Substitutions in a minibinder against DinB

The target is the damage-inducible protein DinB from Acidobacteriota.

Target sequence: MTAQEARTHIRYSGWASSKVLEAALALPPEDRAKPMSVSHESIAKTLAHIYFADGIWYSRIADPNYPVPSHDELPSLDFVVEEWPRLQAKWEAWADTITDADLARQVPFKSRFVGNAGLPAWQIVMHVVNHGTLHRGQIVGMLRQLGVQPPATDLVFYYWEQSKAAAS

Starting binder: SPRDEELARDARLIVRYLQARSVGPPETYEAMYARFSGISDPELREEALRVIAEKLAAARERERRLAQ

Structure prediction before any mutation:
């Protein structure tokens, strides 16, 4: 993974997450909180989980002083709406400063599951984007079950939008 | 009423968020517009619907550009 590819996919992740967050905010609170058979119960809790995970990985890769929520309490959707754009801006700023060599370096961190751990920075970037895509797919499915037309969040749609924007 | 206060709280939250850079599909903003037309506070209703209408117009324009 090159630094430019990392920038592209980090921006894709923000683009896709903002679309599903807006779709959830268009729902009444009872619908976005409705329990459905997915790993994080509801649209609202699935969104909160993506934000929570993005924040933990940002603290590991970019800024160990970045405040992260407790593992025992997902943030409220109100908090997510306020803070996720700021976190996404931090991810994008970090991506704009890194080099190909930075992406190859091991990033040490403490894991609740295995203790001291490490991953190359490019694998952390891939995980964050892929983890978000997994849960955004669950949100799209829940929107369809509620009878709502979900936003188009496939990566190829992002590439096509960027291609058309560059040609205009 | 409790329903009115819930709707007003969501409208304030969404108005802050819709200042974000991303523009979603028109269907999202159409649904917001329909929902927030029920706000009983006329000043908050007017502000929320104005912000949503601006986003809707931007979303429709983006779709027209991508279709060309």
């Amino acid at each position: 993974m090159t630094a430019q590819e990392a920038r592209t996919h980090i921006r894709y992740s923000g683009w896709a997450s903002s679309k599903v967050l807006e779709a959830a905010l268009a729902l009444p609170p009872e619908d976005r909180a409705k329990p459905m058979s997915v790993s994080h119960e509801s649209i609202a809790k699935t969104l909160a989980h993506i934000y929570f995970a993005d924040g933990i990985w940002y603290s590991r890769i970019a800024d160990p002083n970045y405040p992260v929520p407790s593992h025992d309490e997902l943030p409220s959707l109100d908090f997510v709406v306020e803070e996720w754009p700021r976190l996404q801006a931090k991810w994008e700023a970090w991506a704009d400063t890194i080099t190909d060599a930075d992406l190859a370096r091991q990033v040490p961190f403490k894991s609740r599951f295995v203790g001291n751990a490490g991953l190359p920075a490019w694998q952390i970037v891939m995980h964050v984007v892929n983890h978000g895509t997994l849960h955004r797919g669950q949100i799209v499915g829940m929107l369809r079950q509620l009878g709502v037309q979900p936003p188009a969040t496939d990566l190829v749609f992002y590439y096509w939008e960027q291609s058309k924007a560059a040609a205009s | 009423s409790p329903r009115d206060e819930e709707l007003a709280r969501d409208a304030r939250l969404i108005v802050r968020y819709l200042q974000a850079r991303s523009v979603g599909p028109p269907e999202t903003y159409e649904a917001m517009y329909a929902r927030f037309s029920g706000i009983s506070d006329p000043e908050l209703r007017e502000e929320a619907l104005r912000v949503i209408a601006e986003k809707l117009a931007a979303a429709r324009e983006r779709e027209r550009r991508l279709a060309q």

All structures and binding outcomes here are computed predictions, and none comes from an experiment.

What does I14->T/A20->R/S22->A/A53->R do to the binder? It gives a better predicted binder, which becomes the parent sequence. A20 had no steady contact, whereas R20 forms a salt bridge with target E82, hydrogen-bonds to its backbone and rests on P85, though near the like-charged R86. Binder T14 loosens the packing on target L25, A22 loses serine's hydrogen bond to target S18, and position 53 stays off the interface. The new contacts may outweigh those losses, but no substitution is isolated.

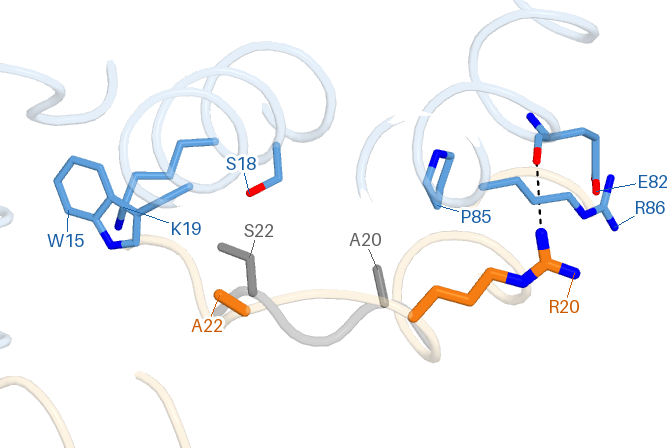
S22->A and A20->R near target S18, E82 and P85, with old side chains gray, new ones orange and target residues blue. The close-ups each come from a single predicted structure, whose polar contacts are dashed; the text goes by what most predictions agree on, which may be fewer bonds.

How does R3->E/T14->I/R20->A/T28->I fare? It is predicted to bind far more weakly, with no reliable placement on the target, so the parent sequence stays. Binder R20's salt bridge is removed, and T28, which lay against target E22, turns nonpolar. I14 and A20 were both tolerated in the starting binder, which casts some suspicion on E3 and I28.

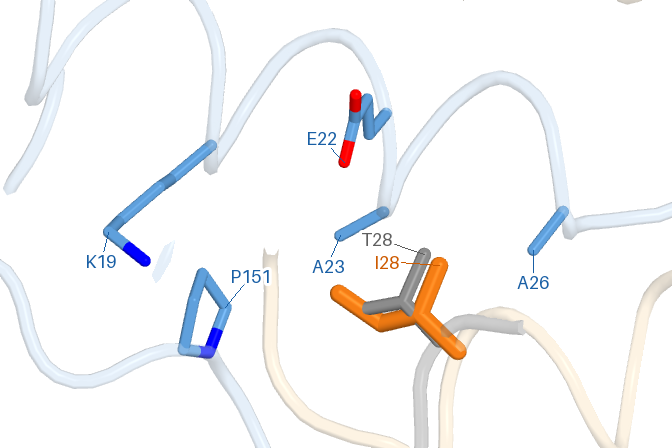
T28->I beside target K19, E22, A23 and A26.

What about G24->A/Y33->F/A58->E? This step is predicted to stabilize the complex greatly and becomes the parent sequence. In the binder's loop, G24 only grazed target K19 and E22, while A24 packs against E22 and may also stiffen the backbone. Positions 33 and 58 have no steady target contact, though indirect effects are possible. Elsewhere, binder Y17 trades packing for a hydrogen bond with target S18, binder V23 settles against W15 and S18, and binder R62 is no longer near the positive target K19.

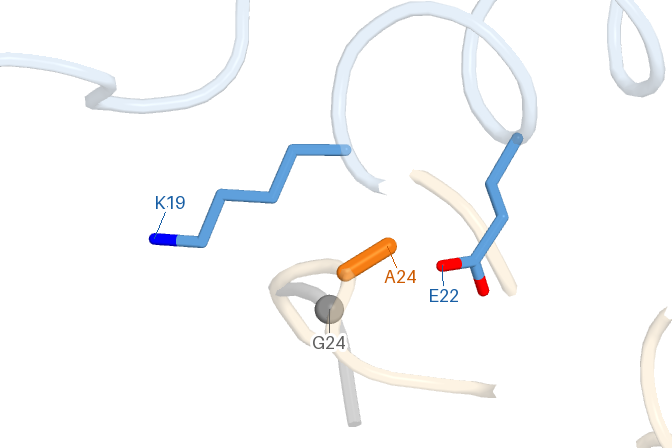
G24->A beside target K19 and E22.

What follows from A24->G/T28->S/M32->L/I52->V? The result is a much poorer predicted binder and is set aside. Binder G24 exchanges packing on target E22 for a backbone hydrogen bond, and S28 only brushes E22. Where binder M32 covered target E22, L25 and A26, leucine keeps just A26; position 52 remains off the interface. Thinner packing around E22 and a looser loop may be responsible, despite contacts gained by binder T14, R21 and V23.

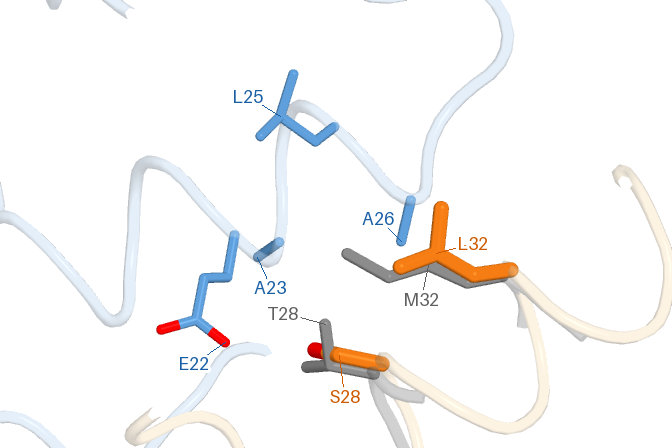
M32->L and T28->S near target E22, A23, L25 and A26.

How does the binder respond to R16->P/Y17->F/R20->V/R21->M? The step is computed to be highly unfavorable, leaving no dependable bound structure. It removes the salt bridges from binder R16 and R20 to target E82, along with the Y17 hydroxyl suited to bonding with target S18. Proline may also disrupt the binder's first helix.

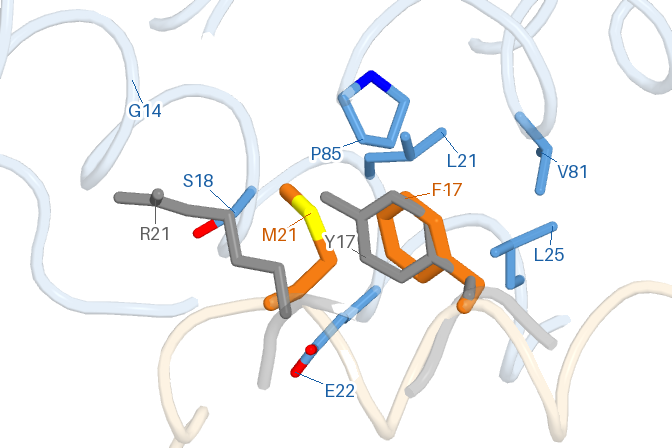
Y17->F and R21->M near target S18, L21, E22 and V81.

What comes of A24->K/M32->W/R35->E? It is predicted to be strongly deleterious, and the binder's position becomes uncertain. Binder R35 hydrogen-bonded to the backbone of target L25 and L27, and glutamate cannot donate such bonds, although its charge might suit nearby target R32. The larger side chains at 24 and 32 could also crowd target E22.

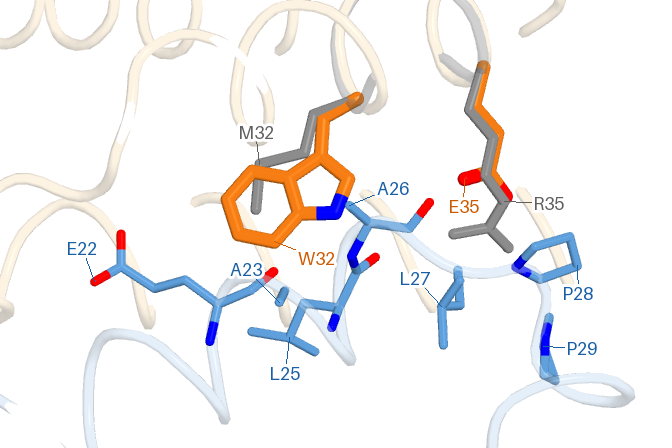
R35->E and M32->W laid onto the parent's pose, near target E22, L25, A26 and L27.

Where does T14->V/R20->A/M32->I leave the design? It is predicted to be about neutral, and the parent sequence is kept. Binder V14 packs against target L25, which threonine hardly reached, while I32 keeps target A26 but loses E22 and L25. Binder A20 still touches target P85, giving up both the bonds to E82 and the closeness to positive R86. Gains and losses may cancel, and neither R20 nor M32 appears indispensable.

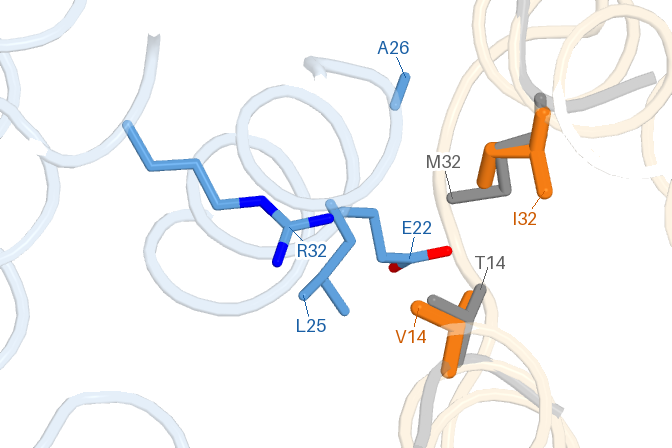
M32->I and T14->V near target E22, L25, A26 and R32.

What is the effect of D10->E/V23->P/E47->N? Predicted binding is far weaker, with no clear docking arrangement. Binder D10 formed a salt bridge with target R32, and glutamate keeps the charge but alters the reach. Proline could distort the loop where binder V23 met target W15 and S18 and made a backbone hydrogen bond to E22. Binder E47 had no steady contact to lose.

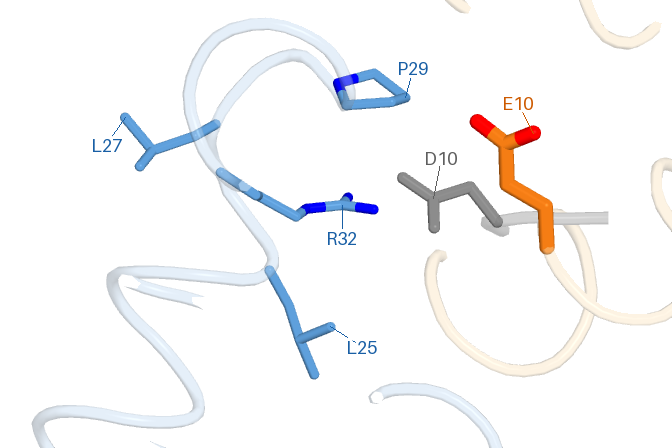
D10->E near target L25, L27, P29 and R32.

How does L13->F/R20->K/V23->L/A31->V compare with the parent sequence? It is a far poorer predicted binder whose contacts cannot be trusted. Binder L13 sat against target D78, V81 and E82, V23 against W15 and S18, and A31 at the edge of A26. All three grow, so crowding is plausible, while K20 retains a positive charge.

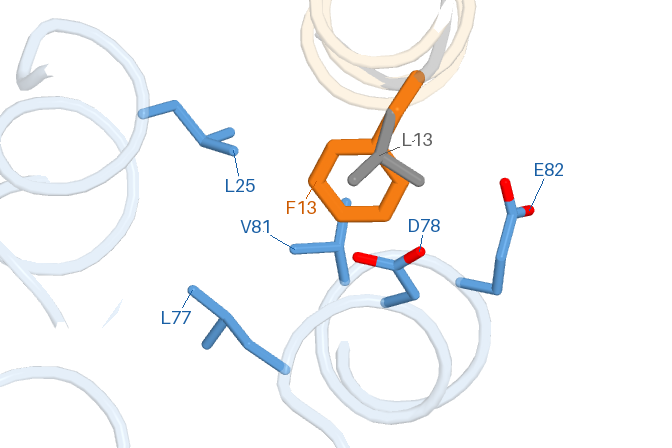
L13->F laid onto the parent's pose, near target D78, V81 and E82.

And E6->Q/L13->F/Y17->F/R35->D? This set is predicted to destabilize the complex severely, and no convincing fit emerges. Binder position 6, beside target P29, loses its charge, and position 13 again gains a ring. The side chains that hydrogen-bonded to target S18 and to the L25 and L27 backbone are replaced too, so several causes are possible.

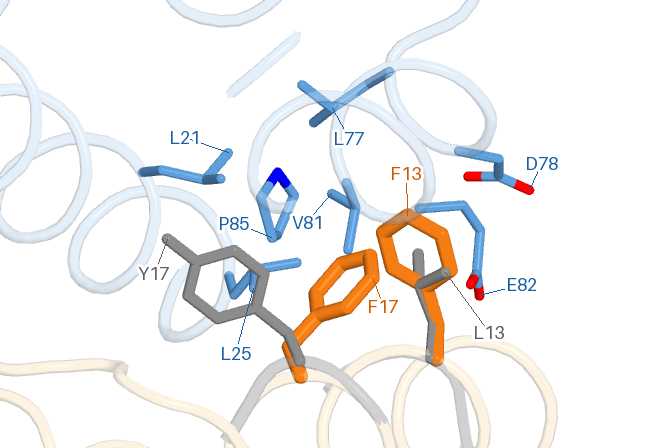
Y17->F and L13->F laid onto the parent's pose, near target L21, L25, V81 and P85.

What happens with E6->I/R16->A/Y17->R/R35->N? The computed effect is very unfavorable, with the bound arrangement unresolved. Binder Y17 lay across a largely nonpolar patch including target L21, L25, V81 and P85, which probably suits a ring better than a charged chain. Binder A16 cannot pair with target E82, and N35 may be too short to reach the target backbone.

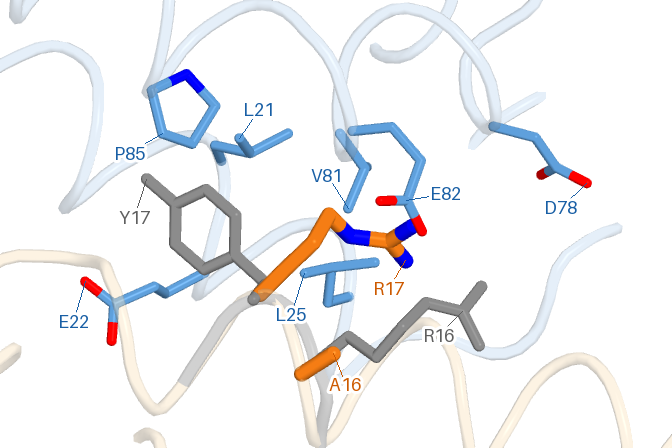
Y17->R and R16->A laid onto the parent's pose, near target L21, V81, E82 and P85.

What does R16->L/E27->D/Q68->R bring? It is expected to bind much more weakly and cannot be placed reliably. Leucine removes binder R16's salt bridge with target E82, a plausible cause, since binder E27 had no steady contact and Q68 made only a backbone hydrogen bond to target K164. Neither can be excluded, however.

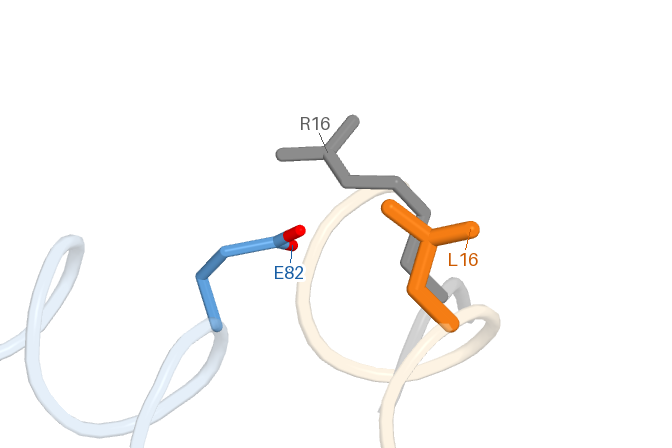
R16->L beside target E82.

How does L13->N/R21->P/V23->M/E27->F turn out? The prediction is strongly deleterious, without a well-defined complex. Asparagine puts a polar group where binder L13 met target V81. Proline and methionine may reshape the loop whose R21 and V23 rested on target S18.

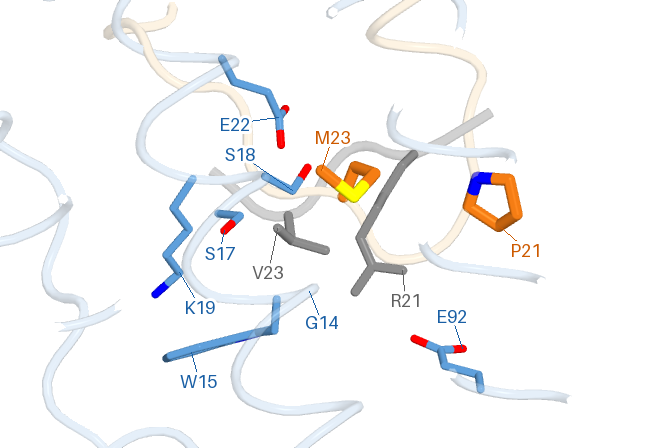
V23->M and R21->P laid onto the parent's pose, near target W15, S18 and E22.

What results from D10->R/R16->Y/R20->L/M32->W? The variant is a much poorer predicted binder with no settled position. Binder R10 would face target R32 with a like charge, and positions 16 and 20 can no longer form salt bridges with target E82. Lost charge pairing is a likely contributor, perhaps alongside the bulk of binder W32.

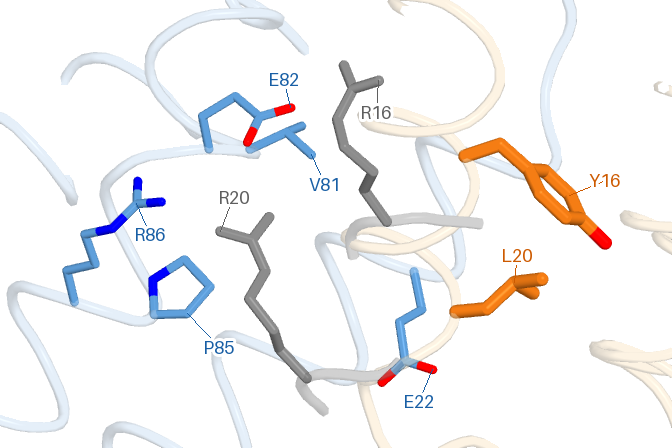
R20->L and R16->Y laid onto the parent's pose, near target E82, P85 and R86.

What about R21->M/V23->I/Y29->D/L66->M? A large destabilization is predicted, and the new contacts are uncertain. Binder Y29 hydrogen-bonded to target E22, which a shorter, negative aspartate might instead repel. The other substitutions alter side chains that lay against target W15, S18, E161 and K164.

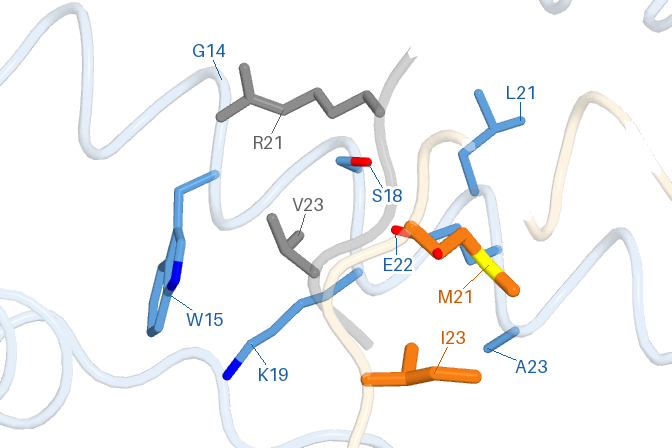
R21->M and V23->I laid onto the parent's pose, near target W15, S18 and E22.

How does A24->R/A31->G/L66->P/Q68->N perform? It is computed to be highly unfavorable and yields no credible docking. Arginine may not fit where binder A24 met target E22. Glycine and proline could weaken the binder's second and third helices, the latter where L66 touched target E161 and K164.

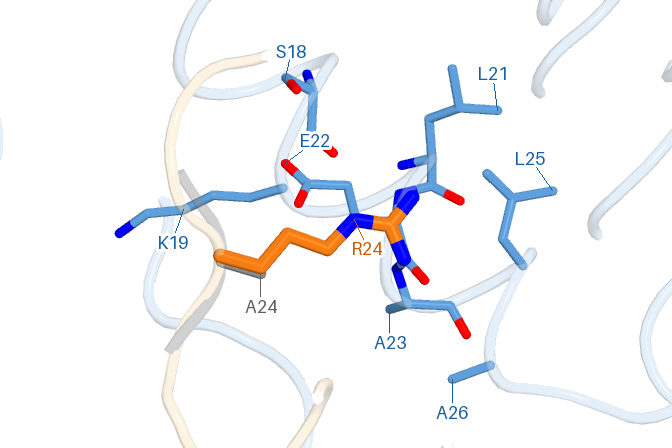
A24->R laid onto the parent's pose, near target S18, K19 and E22.

What does E6->W/L18->H/A22->N do? It is predicted to bind far more weakly, again without a trustworthy structure. Binder E6 rested on target P29, L18 lay against target E22, and A22 skimmed that same glutamate. These modest contacts do not explain so large a loss.

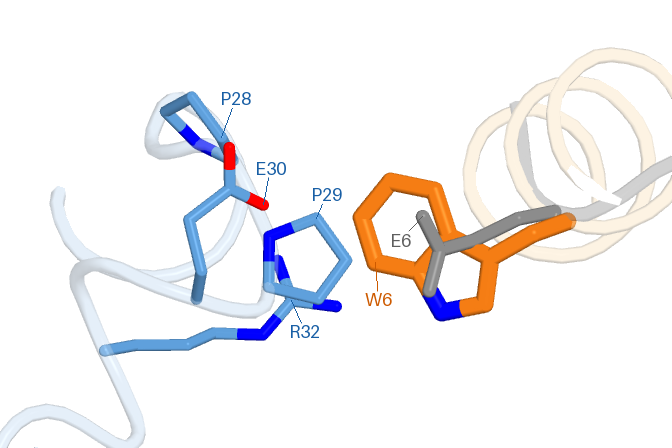
E6->W laid onto the parent's pose, near target P28, P29, E30 and R32.

Which design is best overall? It is the parent sequence from the third step, a far better predicted binder than the start, carrying I14->T/A20->R/S22->A/G24->A/Y33->F/A53->R/A58->E.

Final binder: SPRDEELARDARLTVRYLQRRAVAPPETYEAMFARFSGISDPELREEALRVIREKLAEARERERRLAQ

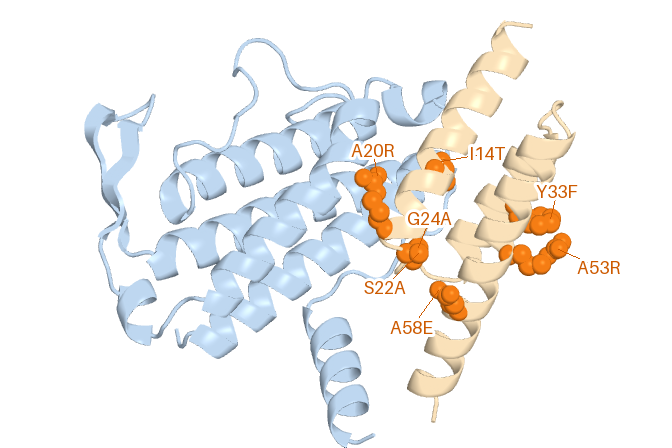
The whole final complex, with the target pale blue, the binder pale orange and side chains that differ from the start as orange spheres.

What does this target want from a binder? Substitutions always came in groups, so preferences at single positions are inferences. On the binder's first helix, the predictions favor an acidic D10 opposite target R32, a basic R16 opposite E82, an aliphatic L13 against V81, and Y17 covering the nonpolar patch while bonding to S18. In the binder's loop they favor compact V23 and A24, against target W15, S18 and E22. On the second helix they favor T28 and a hydrogen-bonding Y29 at target E22, and a long donor, R35, reaching the target backbone at L25 and L27.

Binder positions 20 and 32 show some latitude, at least alongside V14. The predictions argue against reversing the charges at binder 10 and 35, adding bulk at 13, 23 or 24, and introducing proline into the contacting helices or loop.